The target is a polymerase nucleotidyl transferase domain-containing protein from Candidatus Pacearchaeota.

Target sequence: MEVFMGIKMSDVGQLCPDVLKAYLKNYSLKLSASEIAKEVKIERRTVSRILNKLVIFNLINYSIQGKNKLFYFDLKKMSTFSLLNLVEINNSINFNFKNKEVSVIISKLLDFFEGIIVFGSYASSKEKDGSDLDIVLLGEKNNHILEDIKKISLIEINEHFVNYKEFKEILKRKNPLAIEISKNHVLFGNFSAIIKIFLEDKLNG

Starting antibody Fv, numbered sequentially along each chain: VH: QVQLTESGPGLVAPSQSLSITCTVSGFSLKGYLIHWVRQPPGKGLEWLVVIYEDDSPEYNSALKSRLSISKDNSKSQVFLKMNSLQTDDTAMYYCARGTTLKYWGQGTTLTVSS VL: DIELTQSPATLSVTPGDSVSLSCRASQSIGNNLHWYQQKSHESPRLLIKYASSLLSGIPSRFSGSGSGTDFTLSINSVETEDFGMYFCQQFDFFPLTFGGGTKLEIK

Plausible as they may be, all structures and binding effects here are computed, not measured.

## Mutant 1

Heavy-chain Thr99 touches target Leu177 and hydrogen-bonds to Glu180; light-chain Phe94 rests against target Pro176 and Ile179. Is heavy-chain p.Thr99Leu / light-chain p.Phe94Tyr a gain-of-affinity pair?

Prediction: Yes, affinity improves, and this becomes the baseline.

Leu99 trades the hydrogen bond for contact with target Phe119, Pro176 and Leu177, while Tyr94 keeps its partners. Better hydrophobic burial is a plausible cause, though neither swap is tested alone.

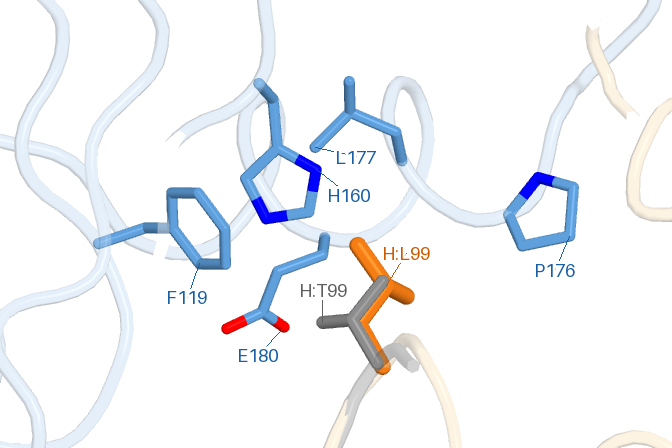
Heavy-chain p.Thr99Leu near target Phe119, Pro176, Leu177 and Glu180, with the old side chain gray, the new orange and the target blue. In every panel, a dashed line is a polar contact in that particular model; a bond that most other predictions lack is treated as absent in the text.

## Mutant 2

Heavy-chain Lys102 forms salt bridges with target Asp132 and Glu156 and hydrogen-bonds to Asn158. Gain, loss or no change from p.Lys102Asp?

Prediction: Loss. The baseline stays.

Asp102 makes none of those bonds and sits near target Asp132, where like charges probably repel.

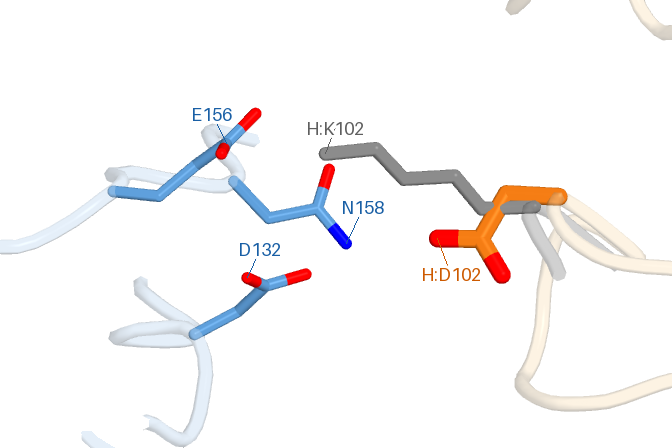
Heavy-chain p.Lys102Asp with target Asp132, Glu156 and Asn158.

## Mutant 3

Heavy-chain Ser28 grazes target Lys126 and Lys128; light-chain Tyr94 lies against target Pro176 and Ile179. Is heavy-chain p.Ser28Tyr / light-chain p.Tyr94Val affinity-enhancing, affinity-reducing or affinity-neutral?

Prediction: Affinity-reducing. Neither swap is kept.

Tyr28 leans on target Lys128, but the shorter Val94 no longer reaches Ile179. That lost hydrophobic contact may outweigh new contacts elsewhere.

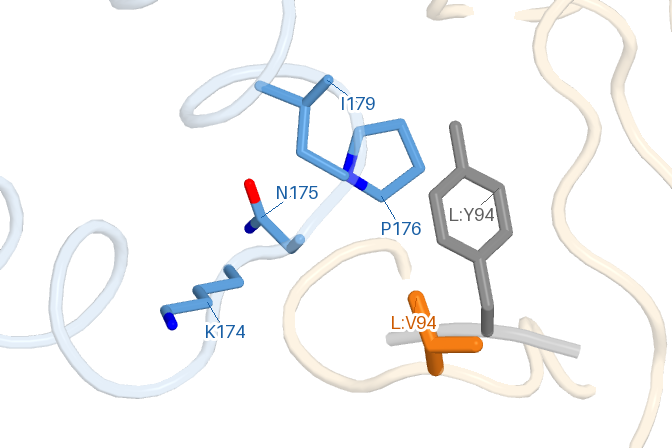
Light-chain p.Tyr94Val with target Pro176 and Ile179.

## Mutant 4

Heavy-chain Gly31 shares a backbone hydrogen bond with target Ser121; light-chain Lys49 forms a salt bridge with target Glu159 and bonds to its backbone. Does heavy-chain p.Gly31Leu / light-chain p.Lys49His at least match the baseline?

Prediction: No, it falls far short and is dropped.

Leu31 touches target Ser121 and Lys126 without the backbone bond. His49 hydrogen-bonds to target Glu159 but, being mostly uncharged, loses the salt bridge. Light-chain Ser53 also releases target Lys141. Either swap could be responsible.

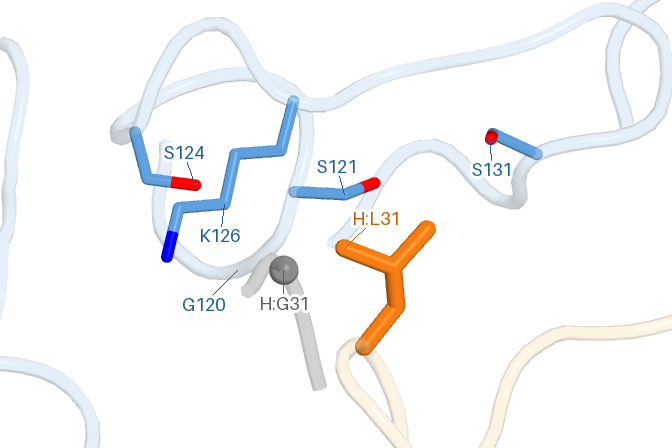
Heavy-chain p.Gly31Leu with target Ser121 and Lys126.

## Mutant 5

Heavy-chain Glu53 sits near the like-charged target Glu180, and heavy-chain Lys102 bonds to target Asp132, Glu156 and Asn158. Light-chain Phe91 covers target Pro176, its backbone bonded to Asn175. How does heavy-chain p.Glu53Met / heavy-chain p.Lys102Thr / light-chain p.Phe91Ala change binding?

Prediction: It erodes binding. The baseline stands.

Met53 meets target Glu180 without repulsion, but Thr102 has no lasting partner and Ala91 only skims Pro176. Heavy-chain Arg97 also loses its salt bridge to target Asp132. Together, these losses probably outweigh any charge relief.

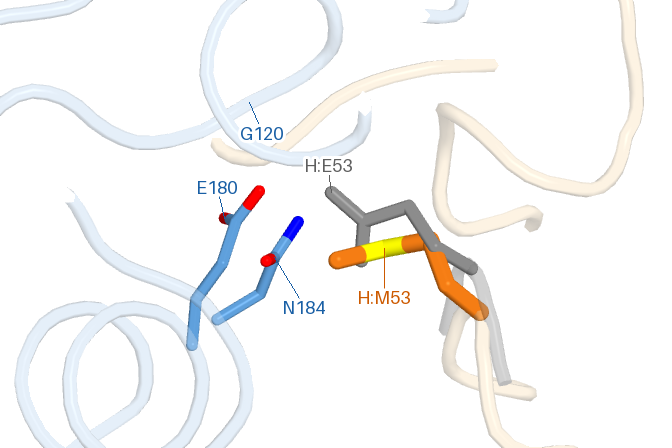
Heavy-chain p.Glu53Met with target Gly120, Glu180 and Asn184.

## Mutant 6

Heavy-chain Lys102 still bonds to target Asp132, Glu156 and Asn158. Would we regret ordering p.Lys102Leu?

Prediction: Not really; binding is about the same. The baseline keeps lysine.

Leu102 merely brushes target Asp132. The lysine's bonds apparently add little net benefit, so aspartate probably suffered from its negative charge.

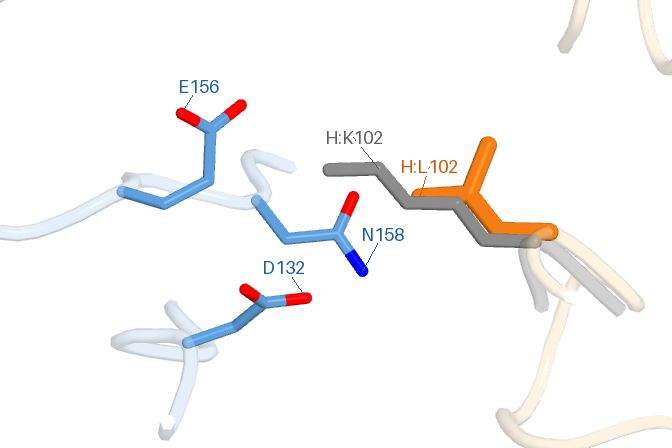
Heavy-chain p.Lys102Leu with target Asp132, Glu156 and Asn158.

## Mutant 7

Heavy-chain Ser56 hydrogen-bonds to target Lys183, and light-chain Ser53 to target Lys141. Heavy-chain Leu99 nestles against target Phe119, Pro176 and Leu177. Does heavy-chain p.Ser56Ala / heavy-chain p.Leu99Phe / light-chain p.Ser53Gly raise affinity?

Prediction: No, it sharply reduces affinity and is set aside.

Both serines' hydrogen bonds vanish, and Phe99 exchanges target Phe119 for Glu180. The rigid ring may fit less well than leucine, but the effects cannot be separated.

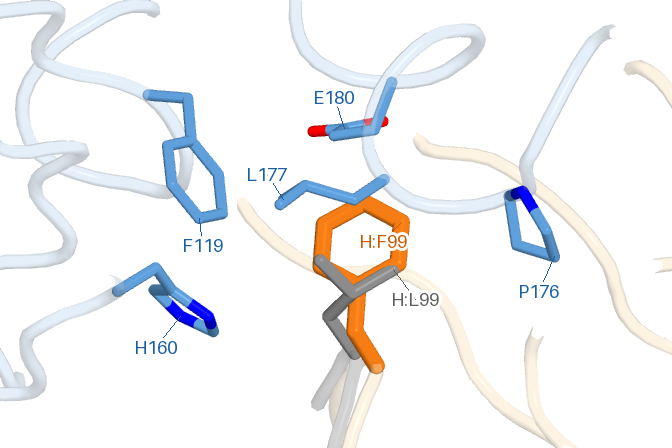
Heavy-chain p.Leu99Phe with target Phe119, Pro176, Leu177 and Glu180.

## Mutant 8

Light-chain Asn32 lightly touches target Arg173 and Asn175; light-chain Tyr50 lies against target His160 and hydrogen-bonds to it. Gain, loss or no change from p.Asn32Ile / p.Tyr50Phe?

Prediction: A large loss. The baseline holds.

Phe50 still touches target His160 but lacks the bonding hydroxyl, and Ile32 makes only glancing contacts. The backbones of light-chain Phe91 and Asp92 let go of target Asn175, suggesting a disturbed polar network.

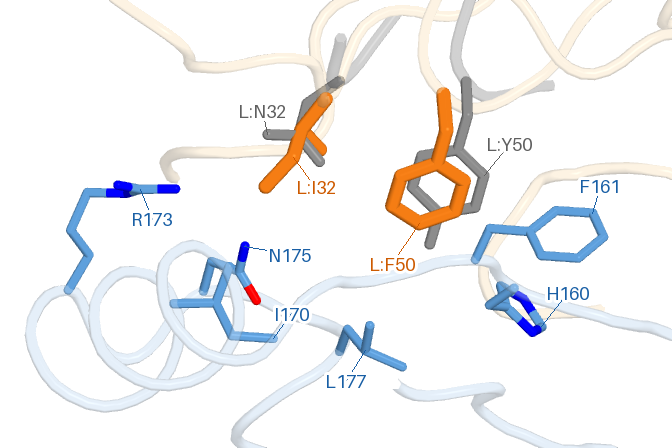
Light-chain p.Asn32Ile / p.Tyr50Phe with target His160, Ile170, Arg173 and Asn175.

## Mutant 9

Heavy-chain Lys30 rests against target Lys126, positive beside positive. Does p.Lys30Ser enhance affinity, reduce it or neither?

Prediction: Roughly affinity-neutral. Lysine stays.

Ser30 just grazes target Ser124 and Lys126. Relieved repulsion and lost contact may cancel, or both may be minor.

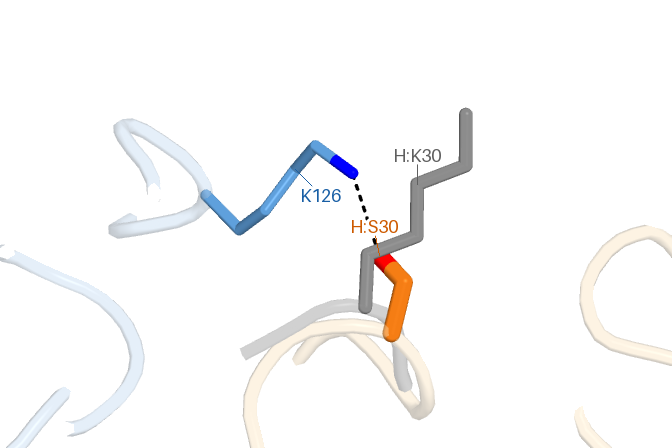
Heavy-chain p.Lys30Ser with target Lys126.

## Mutant 10

Heavy-chain Tyr52 lies against target Ile179 and Glu180. We need a binder at least as good as the baseline: does p.Tyr52Arg clear that bar?

Prediction: Yes, and surpasses it, becoming the new baseline.

Arg52 forms a salt bridge with target Glu180 and lies alongside Lys183. Pairing the acid probably explains the gain, even though heavy-chain Ser56 loses its hydrogen bond to target Lys183.

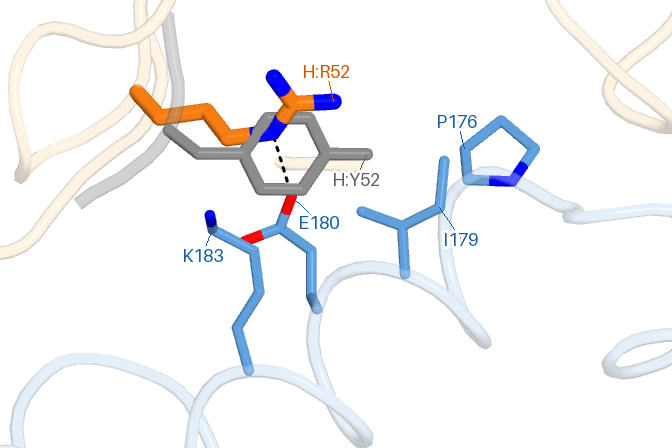
Heavy-chain p.Tyr52Arg with target Ile179, Glu180 and Lys183.

## Mutant 11

Heavy-chain Ser28 now touches target Lys128. How does p.Ser28Leu change binding?

Prediction: It leaves binding about as it is. Serine stays.

Leu28 touches the same lysine, so the extra bulk apparently finds nothing useful to bury.

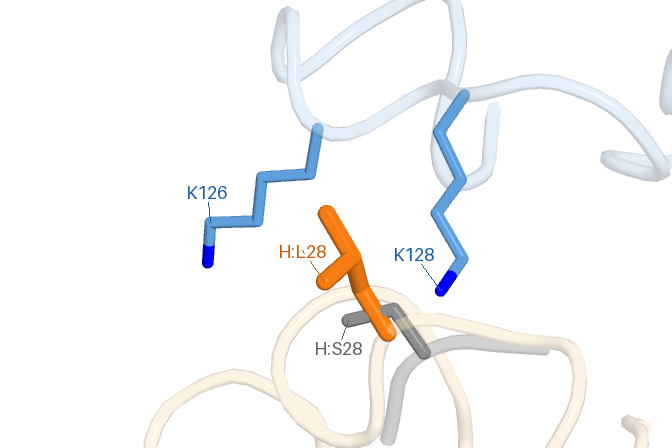
Heavy-chain p.Ser28Leu with target Lys126 and Lys128.

## Mutant 12

Heavy-chain Leu99 contacts target Phe119, Pro176, Leu177 and now Glu180. Light-chain Asp92 forms a salt bridge with target Arg173 and a backbone bond to Asn175. Would we regret ordering heavy-chain p.Leu99Trp / light-chain p.Asp92Thr?

Prediction: Probably; binding gets much worse. Both swaps are discarded.

The modelled placement is too uncertain to read contacts from. Tryptophan may be too bulky, and threonine cannot form the salt bridge.

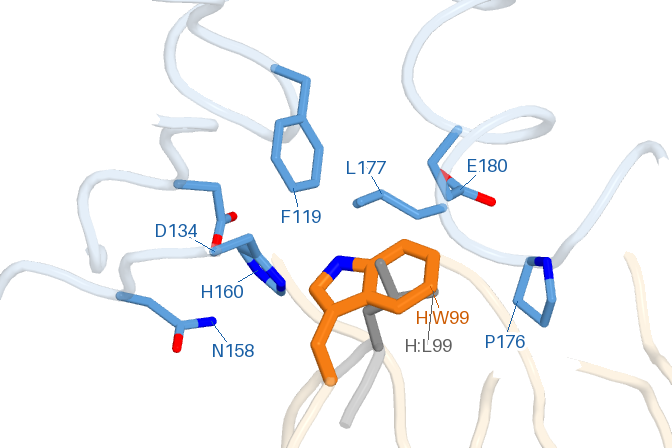
Heavy-chain p.Leu99Trp with target Phe119, His160, Pro176 and Leu177.

## Mutant 13

Heavy-chain Leu99 again starts against the target's hydrophobic patch, and light-chain Asp92 paired with target Arg173. Is heavy-chain p.Leu99Ser / light-chain p.Asp92Asn a gain-of-affinity pair?

Prediction: No, affinity falls steeply. The baseline remains.

Again, no reliable arrangement emerges. Serine may leave the patch uncovered, but this mutant and the previous one both remove Asp92's charge, which could explain both results.

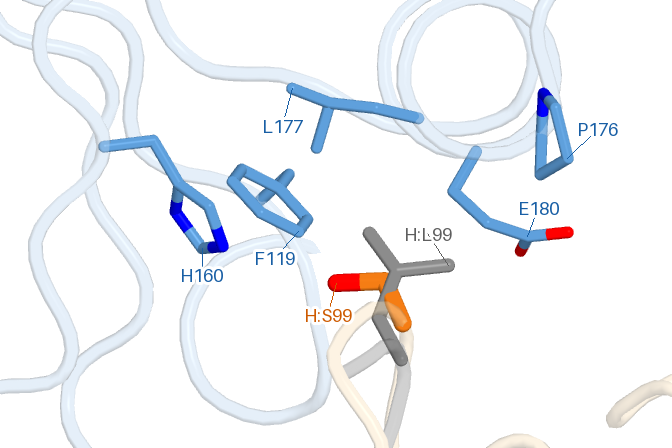
Heavy-chain p.Leu99Ser with target Phe119, Pro176 and Leu177.

## Mutant 14

Heavy-chain Gly31 now only skims target Ser121, and heavy-chain Glu53 remains near target Glu180. Light-chain Phe93 brushes target Arg173, Lys174 and Pro176. Gain, loss or no change from heavy-chain p.Gly31Asn / heavy-chain p.Glu53Met / light-chain p.Phe93Ser?

Prediction: Gain. All three swaps are kept.

Asn31 touches target Ser121 and hydrogen-bonds to Ser131. Met53 removes the repulsion and settles against target Gly120 and Ser121, while Ser93 gives up only faint contacts. Any could contribute; Met53 also appeared in the weaker mutant 5, with different companions.

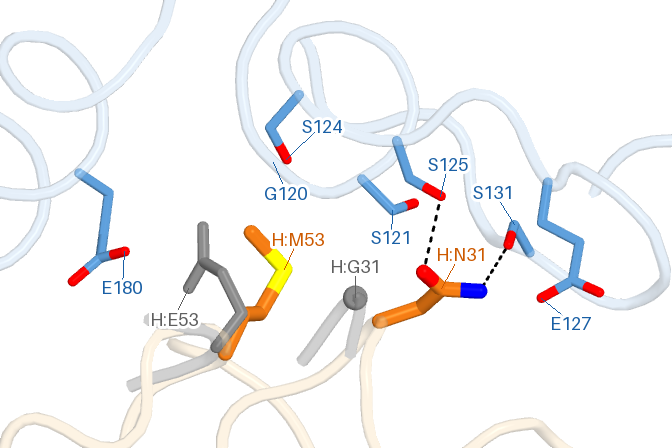
Heavy-chain p.Gly31Asn / p.Glu53Met with target Gly120, Ser121, Ser131 and Glu180.

## What the target wants

Mutant 14 is the best design overall, predicted to bind far better than the start. It carries heavy-chain p.Gly31Asn / p.Tyr52Arg / p.Glu53Met / p.Thr99Leu and light-chain p.Phe93Ser / p.Phe94Tyr.

Final sequence: VH: QVQLTESGPGLVAPSQSLSITCTVSGFSLKNYLIHWVRQPPGKGLEWLVVIRMDDSPEYNSALKSRLSISKDNSKSQVFLKMNSLQTDDTAMYYCARGLTLKYWGQGTTLTVSS VL: DIELTQSPATLSVTPGDSVSLSCRASQSIGNNLHWYQQKSHESPRLLIKYASSLLSGIPSRFSGSGSGTDFTLSINSVETEDFGMYFCQQFDSYPLTFGGGTKLEIK

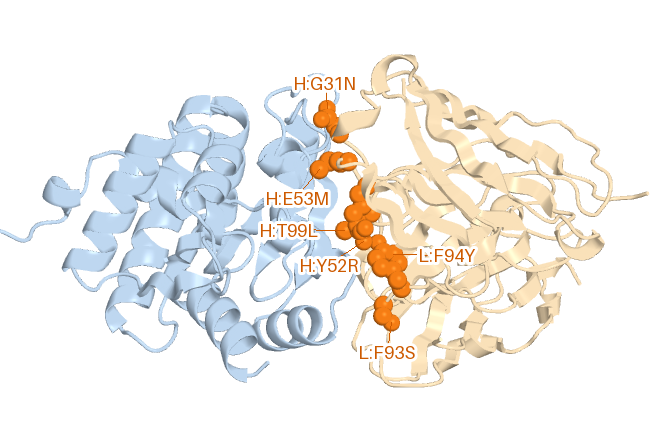
The final complex, with the target pale blue, the binder pale orange and side chains that differ from the start as orange spheres.

The predictions favor a medium-sized hydrophobic side chain at heavy-chain 99, against target Phe119, Pro176 and Leu177, with aromatics at light-chain 91 and 94 covering target Pro176 and Ile179.

Around that patch they favor complementary charges. Heavy-chain Arg52 facing target Glu180 is the only gain traced to a single swap. The best design also pairs heavy-chain Arg97 with target Asp132, heavy-chain Asp54 with target Lys183, and light-chain Asp92 with target Arg173.

Less certainly, they favor heavy-chain Asn31 bonding to target Ser131 and uncharged heavy-chain Met53 beside target Ser121. Light-chain Asn32, Lys49, Tyr50 and Ser53 seem worth keeping for their bonds to target Asn175, Glu159, His160 and Lys141, respectively.

Heavy-chain 28, 30 and 102 tolerate some change. The predictions argue against an acid at heavy-chain 102 and, from combined swaps only, against aromatics or serine at heavy-chain 99, small residues at light-chain 91 or 94, and an uncharged light-chain 92.